# Substitutions in a nanobody against a Bacillaceae aldolase

Target aldolase: MLVTKVTVKLHRGLQARNTALFVDKACSFTSDVILSKSGISSDGKKLMRVMDLNVKDGDEIMLMVNGCDEHVTFDTLKSFLLDE

Starting nanobody, numbered sequentially: EVQLVESGGGLVQAGGSLRLFCAASGFTVSDDNMAWLRQAPGKRREWVAMIDIDGVIFYADSVKDRFTISRDNAKNTVSLQMNSLKPEDTAIYFCAATRPRHTFTVDNGDHWGQGTQVTVSS

Folding the sequences together gives this model.
């Protein structure tokens, strides 16, 4: 399990195309992915659940990743959220 | 200086309950991600429960519905209520804290307690 708080640096946040890209990346890994914002958590592999968080550029979210490939999953998704 | 001190460990029969406490000094428990981890003899350290700064709680599947993490900001403590204990729950239990922007792992935390032994007899 890896957990950290991330300040999102995506120009349009996790909206529309960015949410689809994030979810596609998350689904390419076997680890569980959880995003939370302001105490509300969602499965990071479920498009509509991630959309419902309404994550905007500059928002602070918690990223949790747990599984056998958790390190590569975490680094990939964290880098995506930071536009790196 | 930051310290975490665990208490409440001991010997209990299977099906019993224990409550662990983690007293923090040198920082406020609501400012950090707080977790309980455990290590059984000859096994790797594993995650048990975590509470983040926003009060979002995560449990390992093996303890879900049996264990409850809670935070008492007035006493600056985090606790773990352990119900329906099994011999497989026998381990040293550690309290750990990490700044929210630091990565929290089973091997990496900013602060660790010394641990408290929990032994569940069959």
């Amino acid at each position: 399990m890896l957990v950290t708080k991330v300040t999102v640096k995506l120009h349009r946040g996790l909206q529309a195309r960015n949410t689809a890209l994030f979810v596609d990346k998350a689904c390419s890994f076997t680890s569980d992915v959880i995003l939370s914002k302001s105490g509300i958590s969602s499965d990071g592999k479920k498009l509509m659940r991630v959309m419902d968080l309404n994550v905007k550029d500059g928002d602070e979210i918690m990223l949790m990743v747990n599984g056998c490939d958790e390190h590569v999953t975490f680094d990939t998704l964290k880098s995506f959220l930071l536009d790196e | 200086e930051v310290q975490l001190v665990e208490s409440g460990g001991g010997l209990v029969q299977a099906g019993g309950s224990l409550r662990l406490f983690c007293a923090a000094s040198g920082f406020t428990v609501s400012d950090d991600n707080m977790a309980w981890l455990r290590q059984a003899p000859g096994k790797r350290r594993e995650w048990v429960a975590m509470i983040d700064i926003d009060g979002v709680i995560f449990y390992a599947d093996s303890v879900k519905d049996r264990f409850t993490i809670s935070r008492d900001n007035a006493k600056n403590t985090v606790s773990l209520q352990m119900n329906s204990l099994k011999p497989e729950d026998t381990a040293i239990y550690f309290c750990a804290a990490t700044r929210p922007r630091h990565t929290f792992t089973v091997d990496n935390g900013d602060h660790w307690g010394q641990g408290t032994q929990v032994t569940v007899s069959s």

All structures and binding outcomes here are computed predictions rather than measurements.

## D52L

Problem: Might the D52L variant be expected to bind the target more poorly?

Solution: No; it is predicted to bind better. Leu52, like the aspartate it replaces, rests against target Met62, and a nonpolar side chain probably suits that methionine better than a charge does. Nearby, binder Asp54 trades contact with target Ser38 for hydrogen bonds to target Ser36 and the Gly39 backbone. This variant becomes the working design.

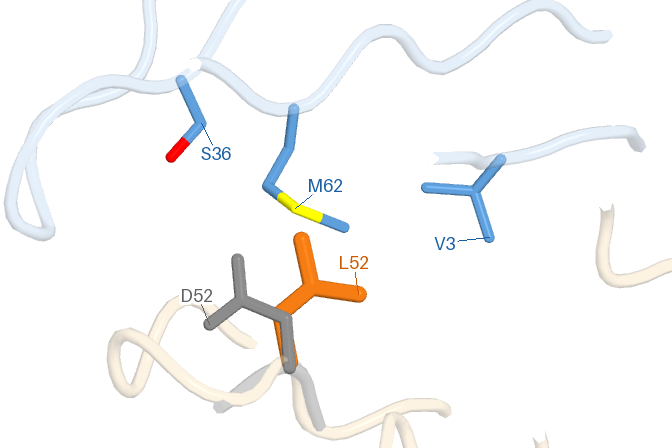
D52L beside target Val3, Ser36 and Met62, with the old side chain gray, the new one orange and target residues blue. Each close-up shows one of several predicted models, with close polar atoms joined by dashes; a bond that most other predictions lack is treated as absent in the text.

## D54T

Problem: Is binding worse or better with D54T added to the working design?

Solution: Much worse, by prediction. Binder Asp54 hydrogen-bonds to target Ser36 and the Gly39 backbone, which the shorter, neutral threonine may be unable to match. The variant cannot be placed reliably on the target, so this explanation is tentative.

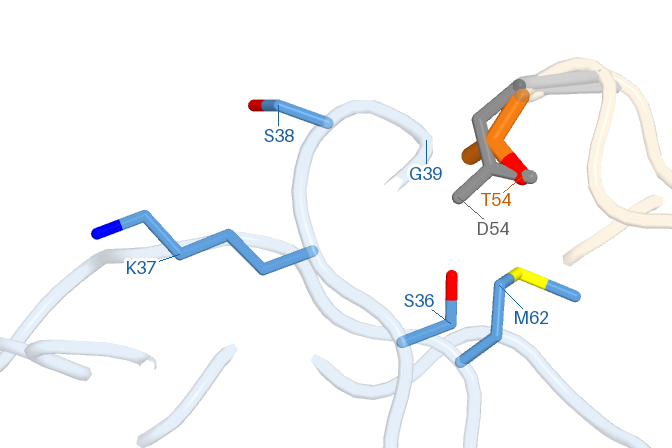
D54T overlaid on the working design's pose, near target Ser36, Ser38 and Gly39.

## M50Y and D54Y

Problem: What is the verdict on M50Y with D54Y: tighter, looser or the same binding?

Solution: Far looser in the model. Binder position 50 shifts its contact from target Val3 to Met1, while binder Leu52 picks up Val3. Tyr54 gives up the aspartate's hydrogen bonds and only grazes target Glu60. Those lost bonds are a plausible cause, though either tyrosine could contribute.

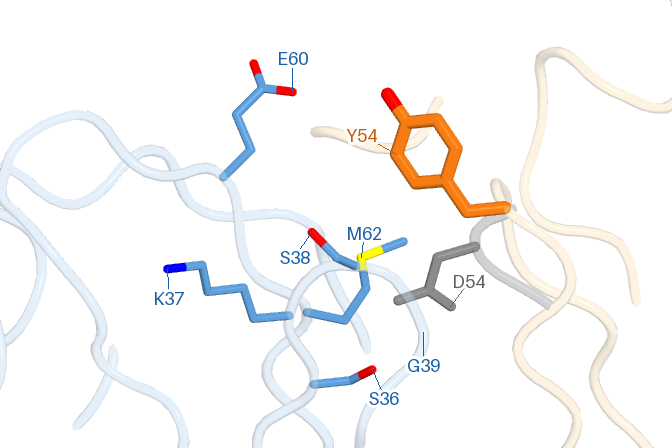
D54Y with target Ser36, Gly39 and Glu60.

## H102E

Problem: In your view, does H102E make the binder stick better?

Solution: No, predicted binding is much worse. Binder His102 makes a backbone hydrogen bond with target Thr4, and the glutamate variant has no dependable modelled placement. A backbone contact alone does not explain why this side chain matters.

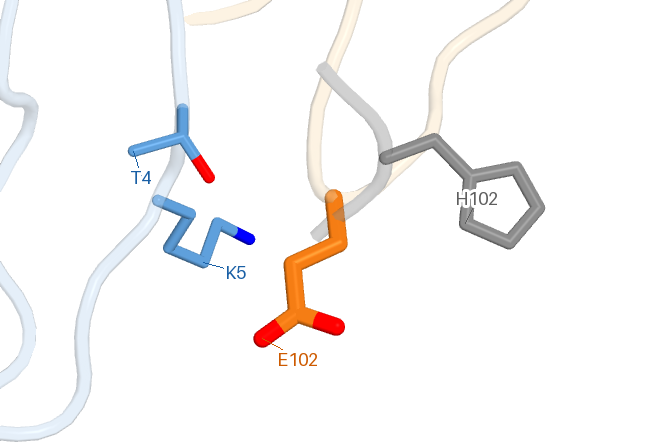
H102E beside target Thr4 and Lys5.

## I53T

Problem: Should we expect poorer binding from I53T?

Solution: No; better binding is expected. Binder Ile53 only brushes target Lys5, and Thr53 only brushes target Met62. Binder Arg101, however, no longer holds its positive charge close to that of Lys5, so reduced repulsion may be an indirect benefit. I53T joins the working design.

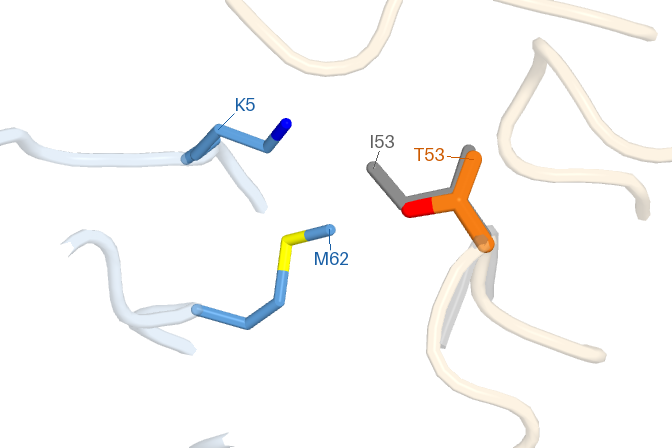
I53T with target Lys5 and Met62.

## D54F

Problem: Does binding get worse or better with D54F?

Solution: Far worse, the model predicts. Phe54 still lies against target Gly39, but its ring cannot reproduce the aspartate's hydrogen bonds. Binder Pro100 also loses its backbone bond to target Thr4. This target loop appears to need a polar partner.

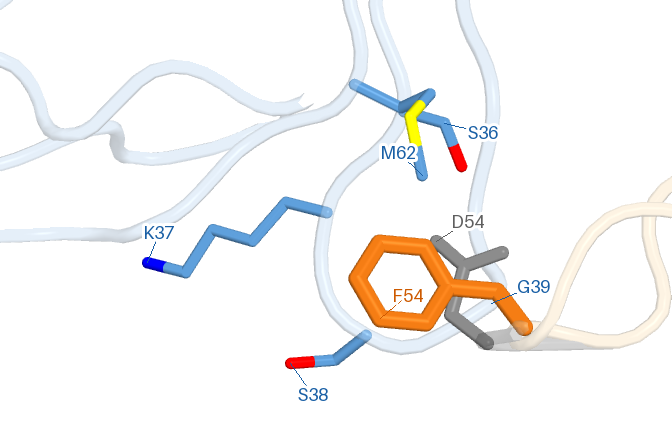
D54F near target Ser36, Gly39 and Met62.

## R101E

Problem: Tighter, looser or the same: how does R101E bind?

Solution: About the same, by prediction. Glu101 keeps the backbone hydrogen bond to target Thr4 but loses the arginine's other target contacts: packing against Lys5, a hydrogen bond to Thr7 and a salt bridge with Glu60. These apparently bring little net benefit, perhaps because water competes for the polar groups. The working design retains Arg101.

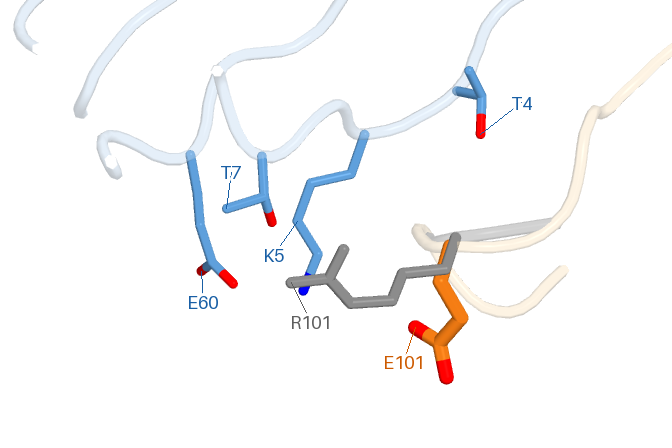
R101E with target Thr4, Lys5, Thr7 and Glu60.

## P100Y and F104V

Problem: Would you say P100Y with F104V helps the binder stick?

Solution: No, computed binding is far worse. Binder Pro100 and Phe104 pair backbone to backbone with target Lys5 and Val3, respectively, and nestle against them. The substitutions may disrupt this pairing, but the variant's placement is uncertain and their effects cannot be separated here.

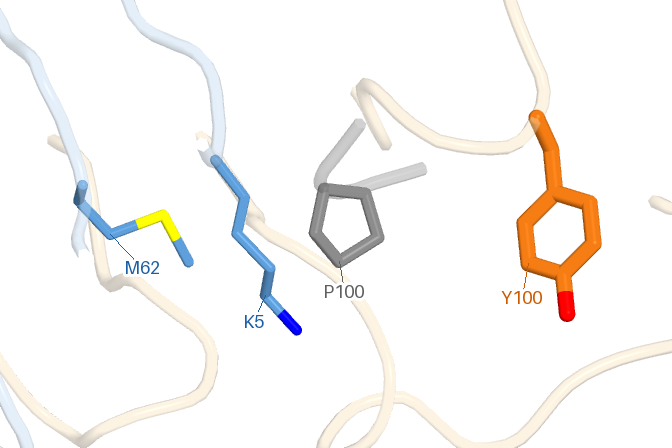
P100Y overlaid on the working design's pose, beside target Lys5 and Met62.

## T103M

Problem: Might T103M be expected to weaken binding?

Solution: Yes, poorer binding is expected. Binder Met103 touches target Leu2 and Phe74 just as threonine does, so the contacts do not explain the decline. A long, flexible side chain may fit less comfortably than a compact, branched one.

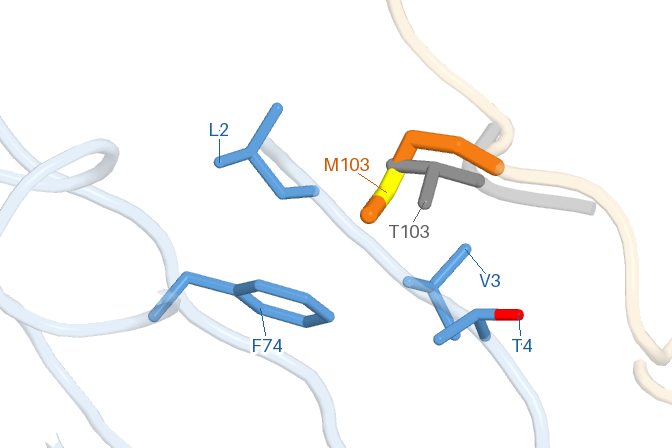
T103M beside target Leu2 and Phe74.

## D54N

Problem: Is binding worse or better with D54N?

Solution: Worse, in the prediction. Asn54 preserves the hydrogen bond to target Ser36 and still touches Gly39, but loses the bond to that glycine's backbone. Since asparagine nearly matches aspartate in shape, the charged carboxylate, a stronger hydrogen-bond acceptor, probably matters.

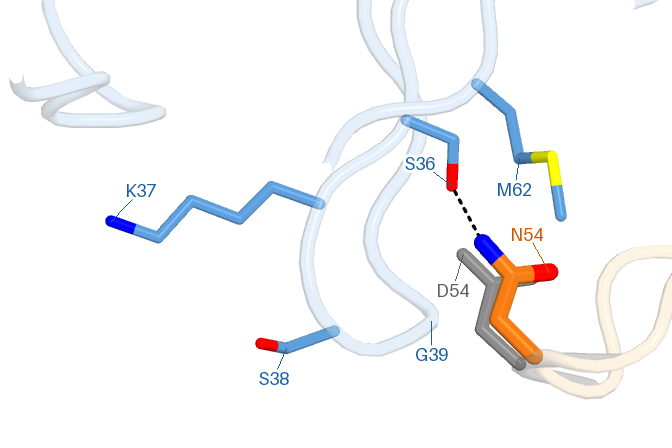
D54N with target Ser36, Ser38 and Gly39.

## F58V and T105S

Problem: What is your verdict on F58V with T105S: tighter, looser or the same?

Solution: Much tighter, as modelled. Binder Phe58 lies against target Ile34 and Met64, and binder Thr105 against target Leu2; their smaller replacements merely skim these residues and target Met1. Binder Trp47 exchanges a hydrogen bond to the Met1 backbone for packing and a hydrogen bond with target Asn66. Binder Phe104 gains contact with Met1, while binder Thr103 leaves Leu2.

Less bulk may let the neighbors settle more favorably, though neither substitution can be credited alone. Both enter the working design.

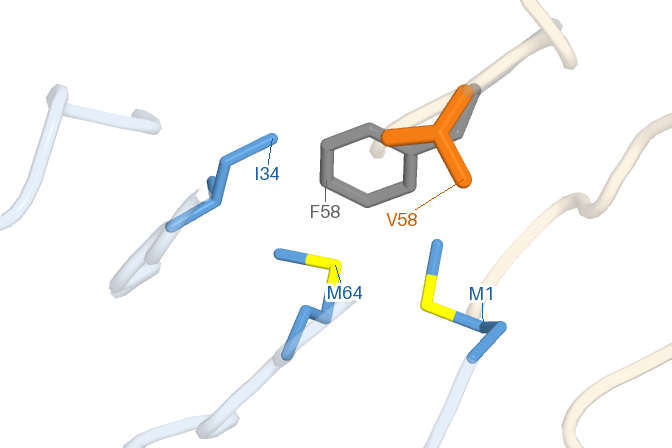
F58V with target Met1, Ile34 and Met64.

## D54A

Problem: Do you think D54A makes the binder stick better?

Solution: No, it worsens predicted binding. Ala54 makes only glancing contact with target Ser38 and Gly39, and binder Leu52 loses target Val3. Alanine adds no bulk, so the missing aspartate hydrogen bonds are a likelier cause than crowding.

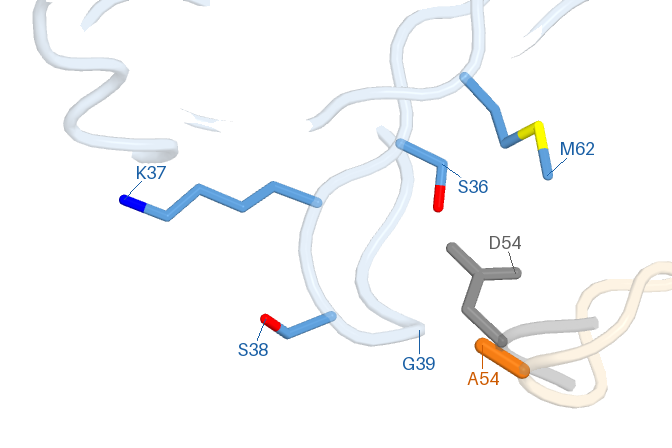
D54A near target Ser36, Ser38 and Gly39.

## F104M

Problem: Would the F104M variant be expected to bind more poorly?

Solution: Yes, weaker binding is predicted. Met104 keeps the backbone pairing with target Val3 but loses the ring's packing against target Met1 and Val3. Binder Trp47 also parts from target Asn66, although binder Met50 gains contact with Met1. The rigid ring may help organize this patch.

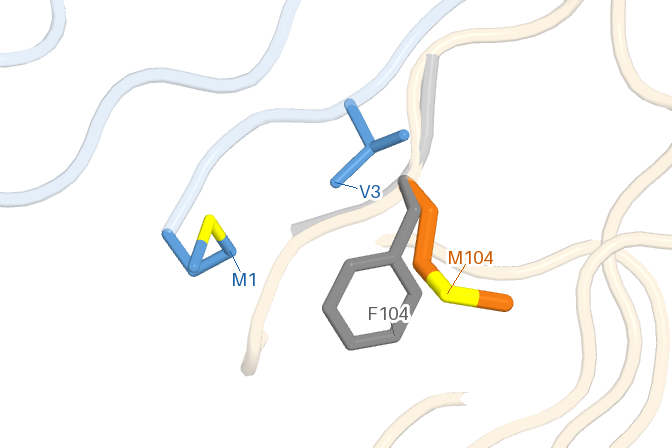
F104M beside target Met1 and Val3.

## R101Y and T103Y

Problem: Is binding worse or better with R101Y and T103Y together?

Solution: Worse, according to the model. Tyr101 hydrogen-bonds to target Glu60 in place of the salt bridge and adds contact with target Val6. Tyr103 keeps target Phe74 and adds packing and a hydrogen bond with target Lys78. Meanwhile, binder Leu52 and Phe104 lose their packing against target Val3 and Met1, respectively. The new contacts may come at the expense of more useful ones.

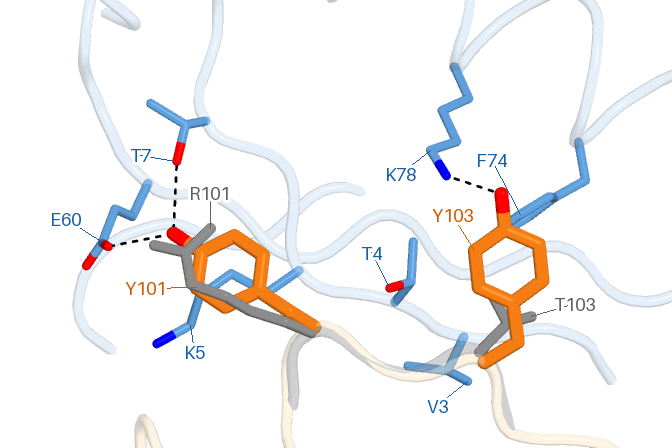
R101Y and T103Y with target Lys5, Glu60, Phe74 and Lys78.

## P100K

Problem: Does P100K give tighter, looser or the same binding?

Solution: Far looser, by prediction. Proline restricts the backbone and may hold the binder's CDR3 loop ready to pair with target Lys5. Lysine would relax that restraint and bring a like charge near Lys5. No trustworthy bound arrangement emerges, so both ideas remain inferences.

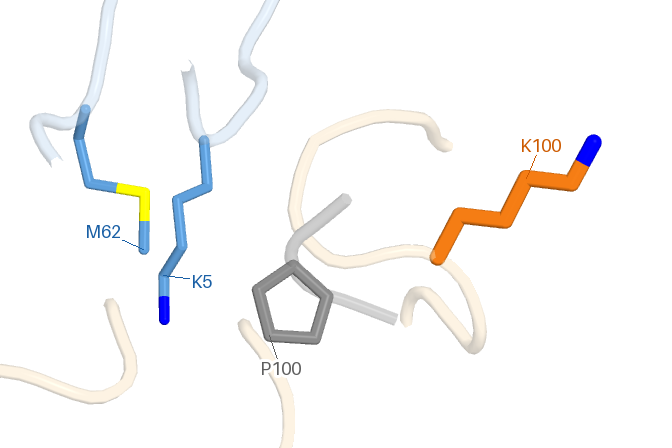
P100K overlaid on the working design's pose, near target Lys5 and Met62.

## N33F and F104M

Problem: In your opinion, does N33F with F104M improve the binder's grip?

Solution: No, modelled binding is much worse. Binder Asn33 hardly reaches the target, whereas Phe33 presses against target Val3, Thr4, Lys5 and Met62. Met104 loses target Met1, and binder Trp47 and Val56 lose target Asn66 and Ser41, respectively. The decline exceeds that of F104M alone, suggesting that the added ring disturbs the fit.

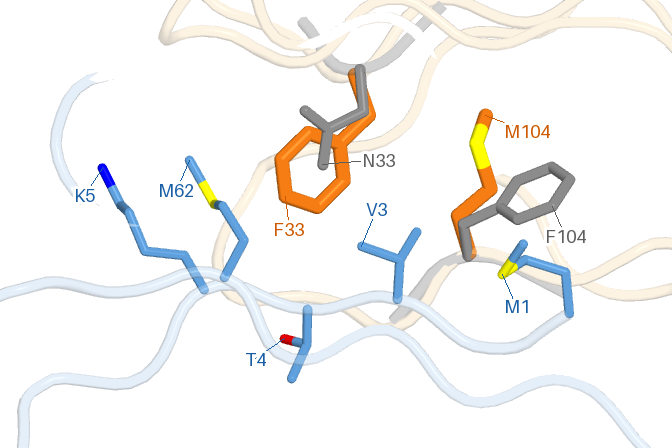
N33F and F104M with target Met1, Val3, Lys5 and Met62.

## T103V and G109A

Problem: Might T103V with G109A be expected to bind more poorly?

Solution: No; the pair is predicted to bind better. Val103 keeps threonine's branched shape and its contact with target Phe74, and replacing the hydroxyl with a methyl may suit that ring. Binder position 109 has no lasting target contact before or after, though alanine could stiffen the loop. Either substitution might be responsible, and both join the working design.

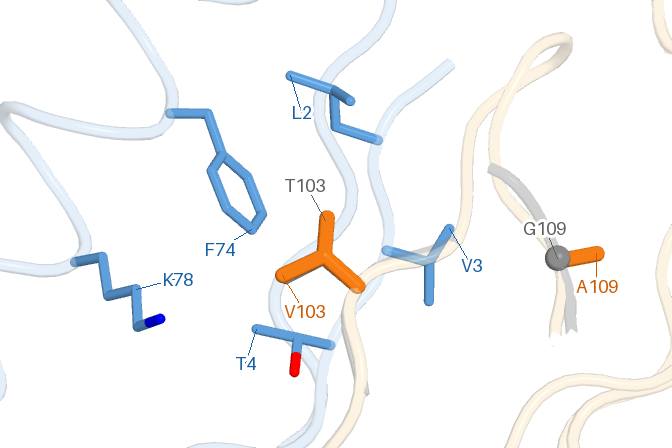
T103V and G109A, with target Leu2, Phe74 and Lys78.

## M50L and V56L

Problem: Is binding worse or better with M50L and V56L?

Solution: Neither; predicted binding is roughly unchanged. Leu50 touches target Met1 instead of Val3. Leu56 keeps target Ser41 but exchanges target Ser36 and Gly39 for Met64. These trades may be neutral or may cancel, and the working design stays as it is.

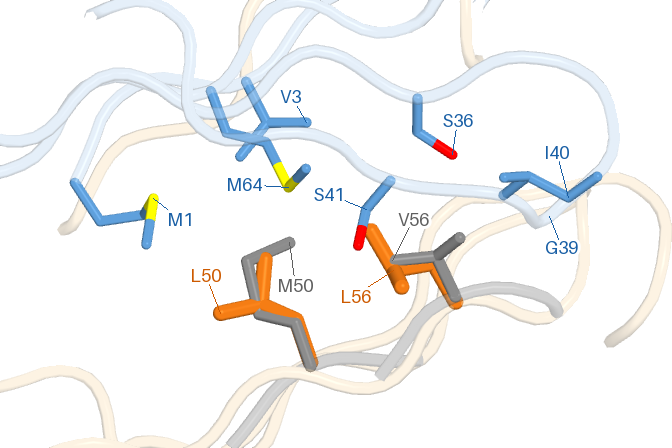
M50L and V56L with target Met1, Val3, Ser41 and Met64.

## What the predictions favor

The best design carries D52L, I53T, F58V, T103V, T105S and G109A, and is predicted to bind far better than the start.

Its sequence: EVQLVESGGGLVQAGGSLRLFCAASGFTVSDDNMAWLRQAPGKRREWVAMILTDGVIVYADSVKDRFTISRDNAKNTVSLQMNSLKPEDTAIYFCAATRPRHVFSVDNADHWGQGTQVTVSS

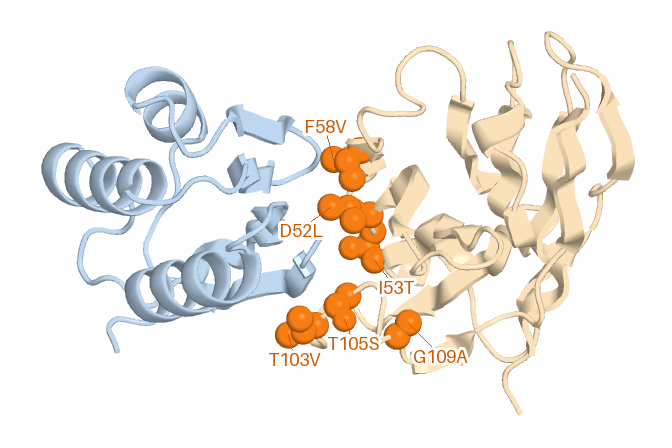
The final complex, with the target pale blue, the binder pale orange and side chains that differ from the start as orange spheres.

In the binder's CDR2, the predictions favor nonpolar Leu52 against target Val3, Met62 and Met64, threonine over isoleucine at 53, and Asp54 bonded to target Ser36 and the Gly39 backbone. Every replacement tried at 54 fares worse, even asparagine.

In CDR3, they favor backbone bonding along target Val3 to Lys5, with proline at binder position 100, histidine at 102 and phenylalanine at 104. A compact residue seems best at 103, facing target Phe74, while binder position 101 tolerates charge reversal. Binder Val103 and Ala109 are favored as a pair, as are the smaller Val58 and Ser105, with which framework Trp47 reaches target Asn66.

The predictions argue against losing the binder's Asp54 carboxylate, replacing its Pro100, or adding bulk at 103 and probably 33, even when a larger side chain touches more of the target.